Designing a minibinder against Tumidithrix elongata transketolase

Target sequence, possibly a single domain of the enzyme: MLAVSTLSVLPTKVYAHEVEVSGDVGGLIHLEPNDNPVAGKPTQVWIALTKRGGEIIPLEQCDCILEVRTKPFRLSSVPIFPTLKPTSAERYRGIPGAEVIFPHIGRYELQLSGKPKAGADFSPFVLNFEVTVATGRG

Starting binder, 67 residues: NKLKIVKEIYEEFQKNPELYDEYLDKLEEYGYTGADEFREEAKDMTEEEKKSFFEDMVEILLAFLSQ

Predicted structure:
């Protein structure tokens, strides 16, 4: 993030949303703000979850679990399991979202895994997103 | 090859984002099945929201085609 209003902010897209696929399920992740999480501060995370054809899968159709681990994973690290809530973000409605506090600068893996609730038409999946936290408490 | 054609559709869209509806029709030929839902939701979107949503759906379609 550029910090001060007296500095020019480049108007161009400086990063693409990370997209991962697992079978017939895809996910597009975003972290607020601007995909630049700060260690020690709350970060809003959301994942636009889709079927192969692009139809949005709302969290309410999913028995979903979000797990956050350091990368590489170390036995001394305790995984975080943020509470998922239906989230409205950009034009998406009802998608998986959570508040995450990354404890330290470093690389993390955010794993969204899930299976369909009764009546939902998608396959069980495991999506792995890499997040690098470059600022904040070391 | 489907991957190359979808990339070309994306590039043409970036030049002419106001024509997203025509590009939705083309994406259906290559596996996108959400066009009716897109159009229904787009009724309440700004032009910037439509552009962002189209770009996201294309990125997802490209990810599936790259498997």
């Amino acid at each position: 993030m550029l910090a001060v209003s007296t500095l020019s902010v480049l108007p161009t897209k400086v990063y693409a949303h990370e997209v991962e696929v697992s079978g017939d399920v895809g996910g597009l992740i975003h972290l607020e703000p601007n995909d630049n999480p700060v260690a020690g501060k709350p970060t809003q995370v959301w994942i636009a979850l889709t079927k192969r054809g692009g139809e949005i899968i709302p969290l309410e159709q999913c028995d979903c679990i979000l797990e956050v681990r350091t990368k590489p994973f170390r036995l001394s690290s305790v995984p975080i399991f943020p509470t998922l809530k239906p989230t409205s973000a950009e034009r998406y409605r009802g998608i998986p979202g959570a508040e995450v506090i990354f404890p330290h600068i470093g690389r993390y893996e955010l794993q969204l895994s899930g299976k369909p609730k009764a009546g939902a038409d998608f396959s069980p999946f495991v999506l792995n997103f890499e997040v690098t936290v470059a600022t904040g408490r070391g | 090859n489907k991957l190359k054609i979808v990339k070309e559709i994306y590039e043409e869209f970036q030049k002419n984002p106001e024509l997203y509806d025509e590009y939705l029709d083309k994406l259906e030929e290559y596996g996108y099945t959400g066009a009716d839902e897109f159009r229904e939701e787009a009724k309440d979107m700004t032009e910037e929201e439509k552009k962002s949503f189209f770009e996201d759906m294309v990125e997802i379609l490209l990810a599936f085609l790259s498997q």

The site on the target combines strand residues, including V19, V21, V25, L28, T50, Y92 and R93, with loops that carry D24, G53 through I56, and R91. The binder lays helix 4 across the strands, while helix 3 and the loop before it face target G53 and E55. All structures and binding effects described here are computed, and none is a laboratory measurement.

Each candidate is built on the working design, the best one up to that point, and compared with it. Changed residues always belong to the binder, and the partners they contact belong to the target.

Candidate 1 makes two changes in helix 3, F38->L and E41->Y. F38 has no steady partner, and E41 only grazes target R91. The pair is predicted to be helpful and becomes the working design. L38 rests on target G54, while Y41 lies against I56 and R93 and forms hydrogen bonds with R93 that involve the backbone of each. Tyrosine offers both a flat packing surface and a polar tip, which probably suits this mixed patch, though the two changes are not separated here.

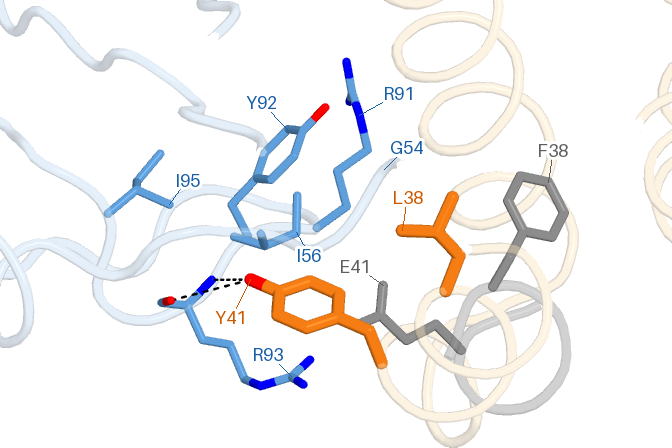
E41->Y and F38->L near target G54, I56 and R93, with old side chains gray, new ones orange and target residues blue. In every panel, a dashed line is a polar contact in that particular model; the text follows the consensus of the predictions, so the two can differ.

Candidate 2 combines L38->I with F64->G. L38 touches target G54, and F64, near the end of helix 4, covers V21, D24 through G26, K51 and R52. It ranks much lower and is dropped. No reliable binding mode emerges. Glycine removes the whole ring and tends to loosen helices, making it the likelier cause.

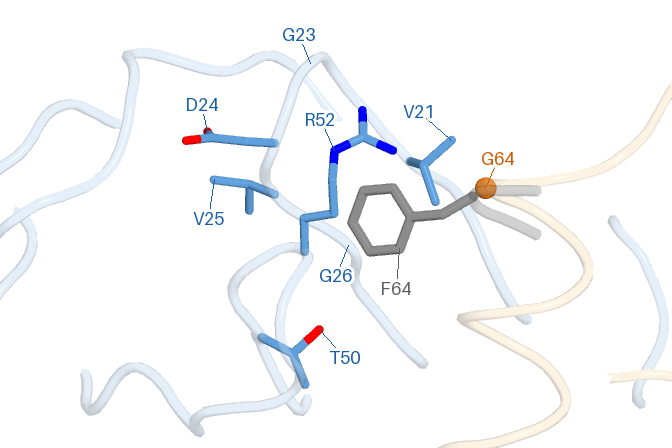
F64->G laid onto the earlier pose, near target V21, V25 and R52.

Candidate 3 alters helix 4 with F53->Y, I60->A and F64->L. F53 sits against target I56, R91 and Y92, I60 against L28, and F64 on the patch around V21. The set is computed to be strongly unfavorable and is discarded. The binder's placement becomes uncertain, perhaps because two nonpolar side chains shrink at once.

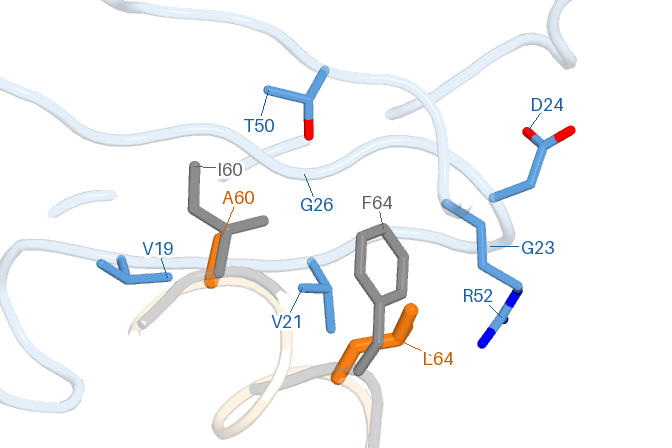
F64->L and I60->A laid onto the earlier pose, near target V19, V21 and T50.

Candidate 4 pairs G34->L with F64->A. The loop residue G34 makes a backbone-to-backbone hydrogen bond with target G53, and F64 covers the V21 patch. Predicted affinity decreases sharply, so neither change is kept. The model cannot settle on a complex. Alanine is probably too small to replace the ring, and leucine may also disturb the loop.

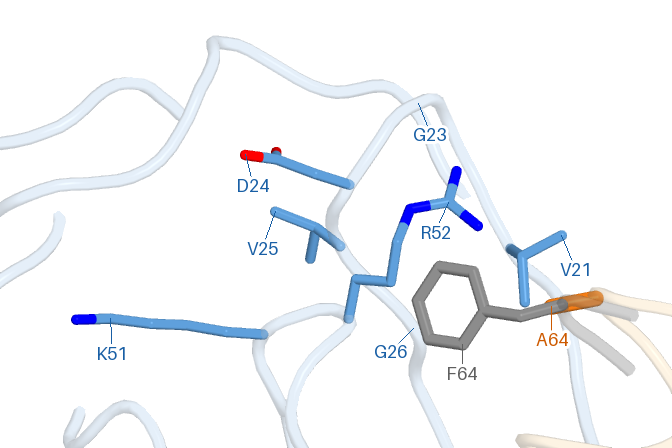
F64->A laid onto the earlier pose, near target V21, V25 and G26.

Candidate 5 brings E37->K, E59->Y and F64->M. E37 lies close to the similarly charged target E55, E59 brushes Y15 and V19, and F64 spans V21 to R52. It ranks lower and is set aside. K37 forms a salt bridge with E55 and Y59 leans on V19, but M64 reaches only V21, V25 and R52, and the binder's G34 loses its bond to G53. These losses may outweigh the better charge pairing.

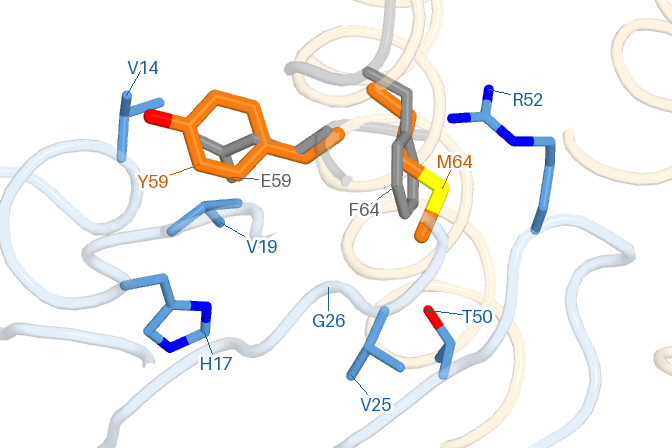
F64->M and E59->Y near target V19, V25 and R52.

Candidate 6 carries K15->V, T33->R, F53->Y and D56->Q. K15 has no steady partner, T33 skims target G53, and F53 contacts I56, R91 and Y92. D56 touches L28, forms a salt bridge with R91 and hydrogen-bonds to Y92. The combination is predicted to be very harmful and is rejected. It yields no dependable pose. Neutral glutamine cannot keep the salt bridge, which is one possible cause among several.

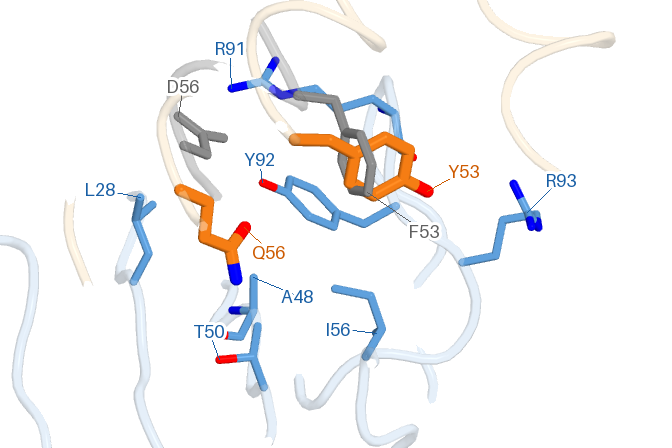
D56->Q and F53->Y laid onto the earlier pose, near target L28, R91 and Y92.

Candidate 7 has the single change T33->V, at a loop position in faint contact with target G53. Predicted affinity increases, and this becomes the working design. V33 touches G53 just as lightly. Elsewhere the binder's M57 gains target G54, while E49 loses its packing with R91 and F64 with K51. Swapping a hydroxyl for a methyl may help the loop settle, but the contacts offer no clear explanation.

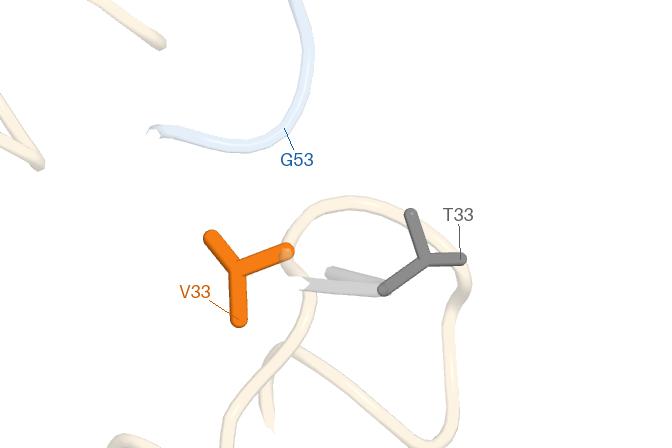
T33->V beside target G53.

Candidate 8 combines Y32->R, V33->L, G34->A and D56->E. Y32 and V33 graze target G53, G34 bonds to its backbone, and D56 engages R91 and Y92. The result is computed to be highly unfavorable and is not kept. No trustworthy pose is found. Glutamate preserves the charge but may be too long for the same bonds, and the rewritten loop could equally be responsible.

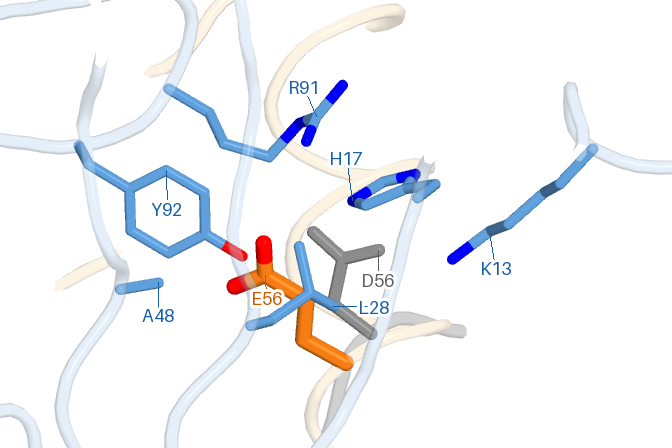
D56->E laid onto the earlier pose, near target L28, R91 and Y92.

Candidate 9 introduces G34->D, E37->I and E59->Q. G34 holds the backbone bond to target G53, E37 sits near E55, and E59 just reaches K13 and V19. It ranks higher, and all three changes enter the working design. D34 keeps the backbone bond, I37 nestles against E55, and Q59 stays in light contact with V19. Relief of the repulsion between two glutamates is a plausible reason, although that change is not isolated.

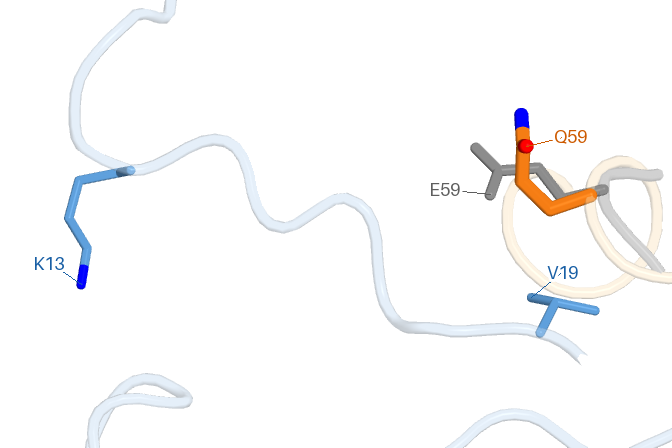
E59->Q near target K13 and V19.

Candidate 10 is Y41->F alone. Y41 lies against target I56, Y92 and R93 and is hydrogen-bonded to R93. The change is predicted to be very harmful, so tyrosine stays. F41 still contacts I56 and Y92 but loses R93 altogether. Since only a hydroxyl is removed, that group appears to secure the whole interaction with R93.

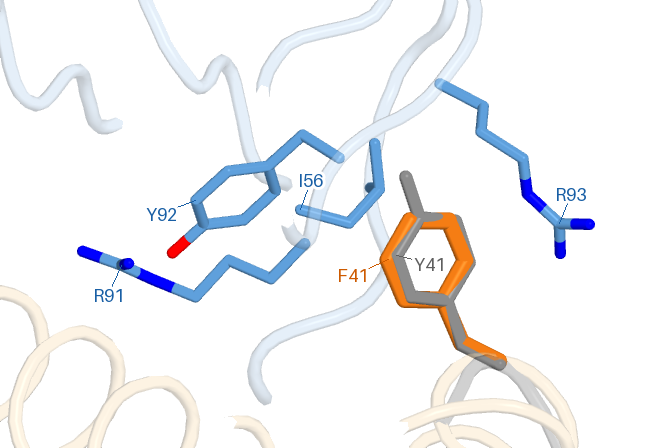
Y41->F near target I56, Y92 and R93.

Candidate 11 replaces the same tyrosine, with the same partners, through Y41->N. Predicted affinity decreases steeply, and the working design stands. N41 only brushes target G54 and I56, while the binder's F53 loses I56 and its M57 loses G54. Asparagine is polar but short. Together with the phenylalanine result, this suggests that the position needs both the ring and the hydroxyl at its far end.

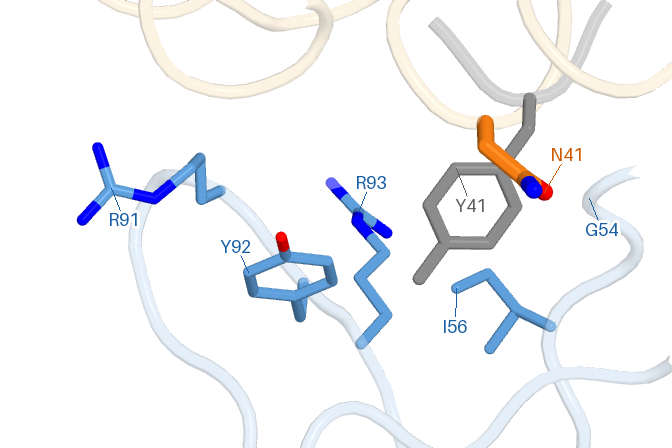
Y41->N near target G54, I56 and R93.

Candidate 12 makes S52->A, where the helix 4 serine rests against target R91. The change is predicted to be harmless, but it brings no gain and is not adopted. A52 keeps the R91 contact, though the binder's F53 loses I56. The serine hydroxyl seems to contribute little.

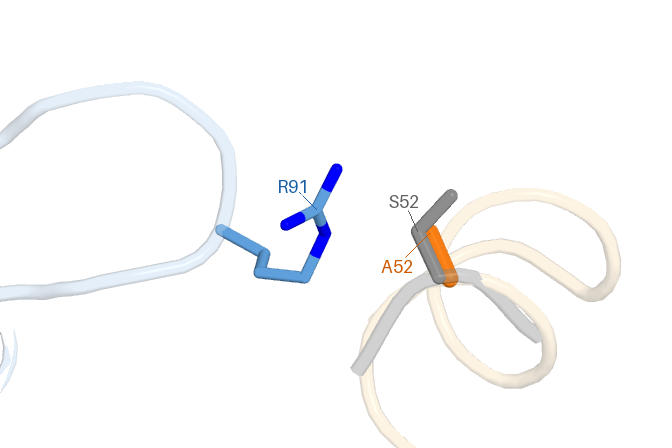
S52->A beside target R91.

Candidate 13 reworks helix 4 with F53->Q, D56->M, Q59->E and A63->F. F53 and D56 both engage target R91 and Y92, while Q59 skims V19 and A63 skims V19 and V21. It ranks far lower and is discarded. The binder adopts a different pose. Q53 bonds to the backbone of G53 and G54, M56 meets T50, G54, I56 and Y92, and F63 lands on A89 and E90. E59 takes over the bonds to R91 and Y92, which suggests that this pair attracts a carboxylate even when the helix must shift to supply one.

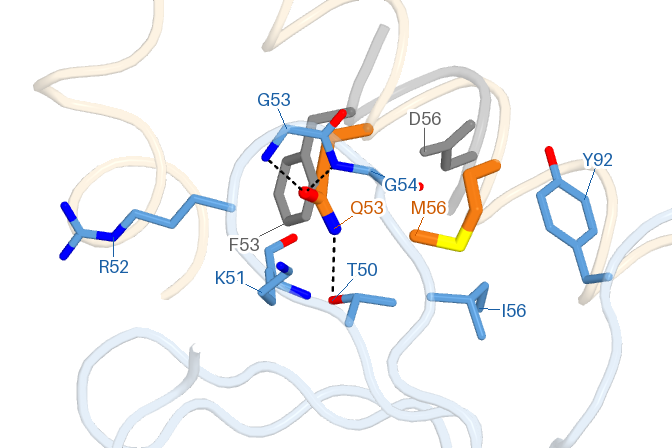
D56->M and F53->Q, with the old binder laid onto the new pose, near target T50, G54, I56 and Y92.

Candidate 14 makes the lone change D34->F, at the residue whose backbone bonds to target G53. It is computed to be strongly unfavorable, so aspartate remains. The bond survives, and both F34 and the binder's V33 now press against G53, so the contacts do not explain the drop. A bulky nonpolar group may simply suit this loop poorly.

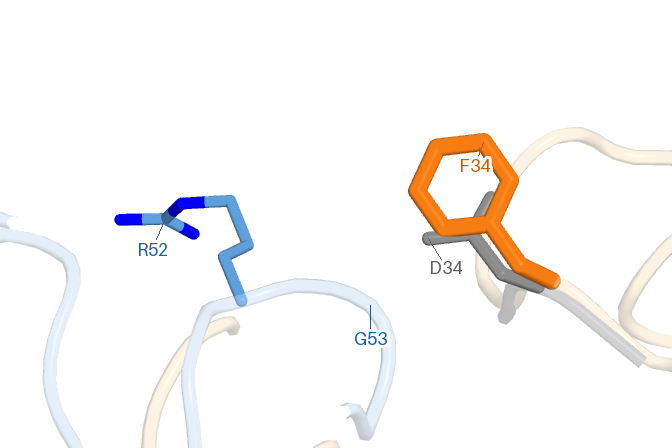
D34->F near target R52 and G53.

Candidate 15 carries Y20->F, S52->A, M57->R and F64->M. Y20 has no steady partner, S52 touches target R91, M57 lies on T50 and G54, and F64 covers V21, D24 through G26, and R52. Predicted affinity decreases greatly, and the set is dropped. R57 hydrogen-bonds to Y92 and the G54 backbone, while M64 keeps only V21, D24 and V25. The binder's loop gains contacts, but its F53 loses I56. A positive charge not far from target R91 may be costly.

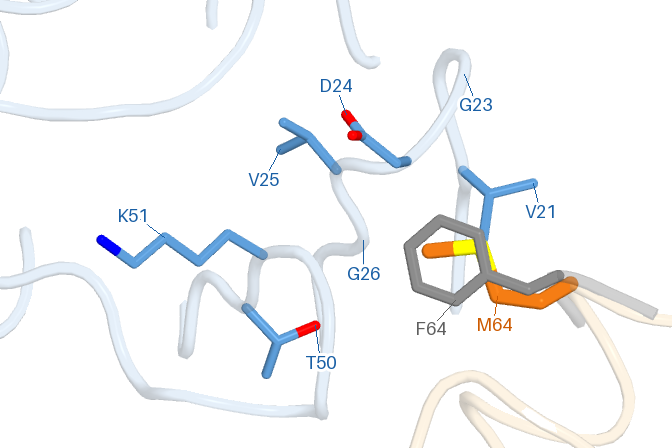
F64->M near target V21, D24 and V25.

Candidate 16 applies E49->L, A63->V and F64->V. E49 grazes target E90 and R91, A63 grazes V19 and V21, and F64 fills the patch beside them. It ranks much lower and is not pursued. The complex is too uncertain to read contacts from. Valine is short and favors strands over helices, so two in a row may weaken both the patch and the end of helix 4.

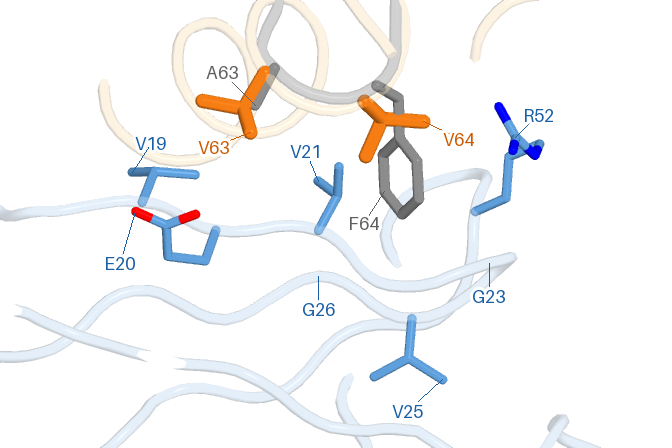
F64->V and A63->V laid onto the earlier pose, near target V19, V21 and V25.

Candidate 17 combines L38->I, S52->G, Q59->K and F64->W. L38 contacts target G54, S52 contacts R91, Q59 brushes V19, and F64 covers the V21 patch. It ranks about level, leaving the working design unchanged. I38 keeps G54, and K59 forms a salt bridge with E18. W64 extends to T50 and K51 and bonds to the G23 backbone. However, G52 hardly reaches R91 and the binder's I60 loses L28, so gains and losses may cancel. Isoleucine being tolerated here also points to F64->G as the main problem in candidate 2.

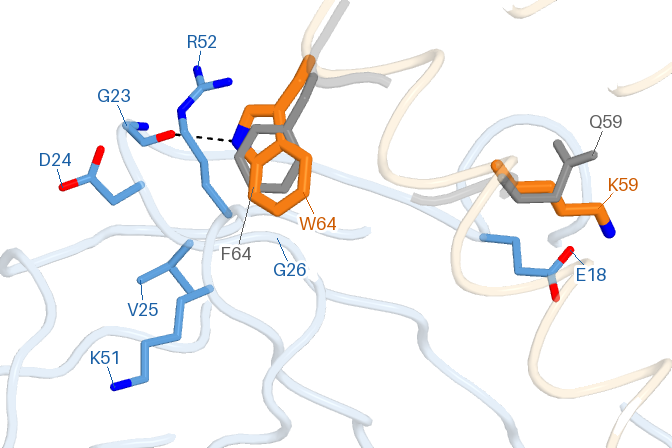
F64->W and Q59->K near target E18, G23, V25 and R52.

Candidate 18 pairs M57->Q with F64->M. M57 rests on target T50 and G54, and F64 on the V21 patch. The pair is predicted to be very harmful and is not kept. Q57 hydrogen-bonds to T50 and Y92, while M64 touches V21, V25, K51 and R52 but misses D24 and G26. In this arrangement the new polar bonds may not repay the lost packing.

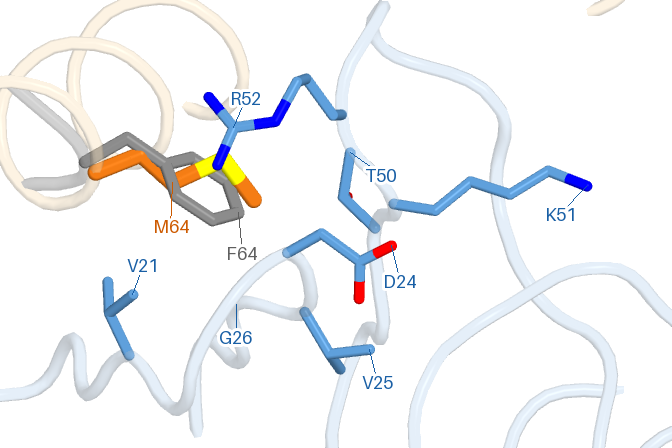
F64->M near target V21, V25, K51 and R52.

Candidate 19 makes K7->E, Y32->F, M57->Q and F64->M. K7, in helix 1, has no steady partner, Y32 skims target G53, M57 lies on T50 and G54, and F64 covers the V21 patch. The set is computed to be favorable and becomes the working design. Q57 now rests on G54 and bonds to its backbone, M64 contacts V21, D24 and V25, and the binder's I60 loses L28. Only K7->E and Y32->F distinguish this from candidate 18, so one or both account for the reversal. Neither gains a contact, which suggests an indirect effect on the binder's fold or seating.

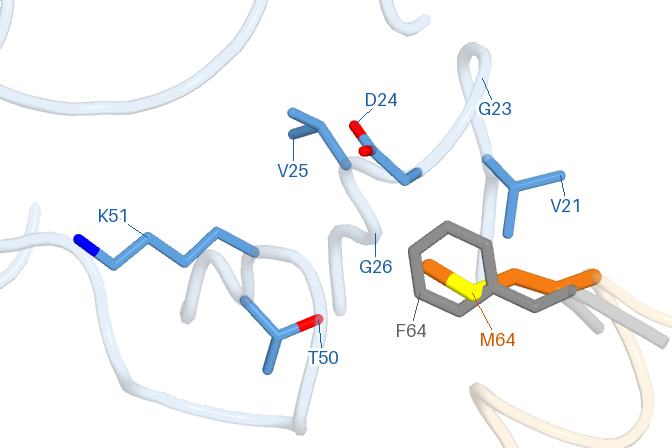
F64->M near target V21, D24 and V25.

Candidate 19 is the best design overall and ranks far above the start, with a confidently predicted interface. It carries K7->E, Y32->F, T33->V, G34->D, E37->I, F38->L, E41->Y, M57->Q, E59->Q and F64->M.

Final sequence: NKLKIVEEIYEEFQKNPELYDEYLDKLEEYGFVDADILREYAKDMTEEEKKSFFEDQVQILLAMLSQ

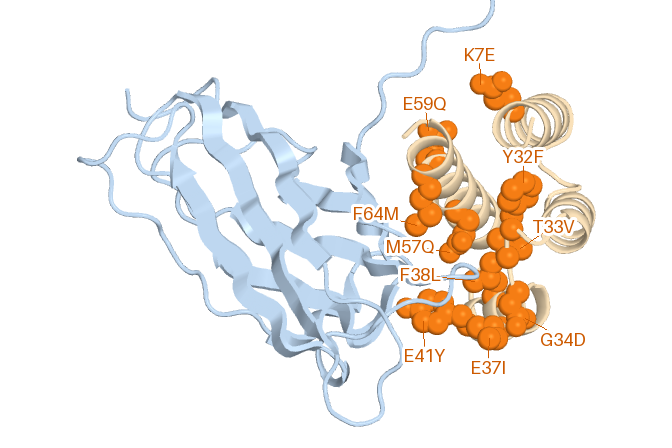
The final complex, with the target pale blue, the binder pale orange and side chains that differ from the start as orange spheres.

For this target, the predictions most clearly favor tyrosine at binder position 41, with its ring against target I56 and Y92 and hydrogen bonds to R93. They also favor keeping F53 and D56 facing target R91 and Y92, and I60 on the strands, although these are only ever changed in combination. Position 64 appears to need a long or large nonpolar side chain over target V21 and V25. Phenylalanine and tryptophan serve, whereas methionine depends on the rest of the sequence, as does glutamine at 57.

Around target G53 to E55, the favored designs have valine at binder position 33, aspartate at 34 keeping the backbone bond, and aliphatic residues at 37 and 38. Position 52 accepts serine or alanine. The predictions argue against phenylalanine or asparagine at 41, phenylalanine at 34, and combinations that replace D56 or put glycine, alanine, valine or leucine at 64. An added contact or salt bridge does not by itself mean higher predicted affinity.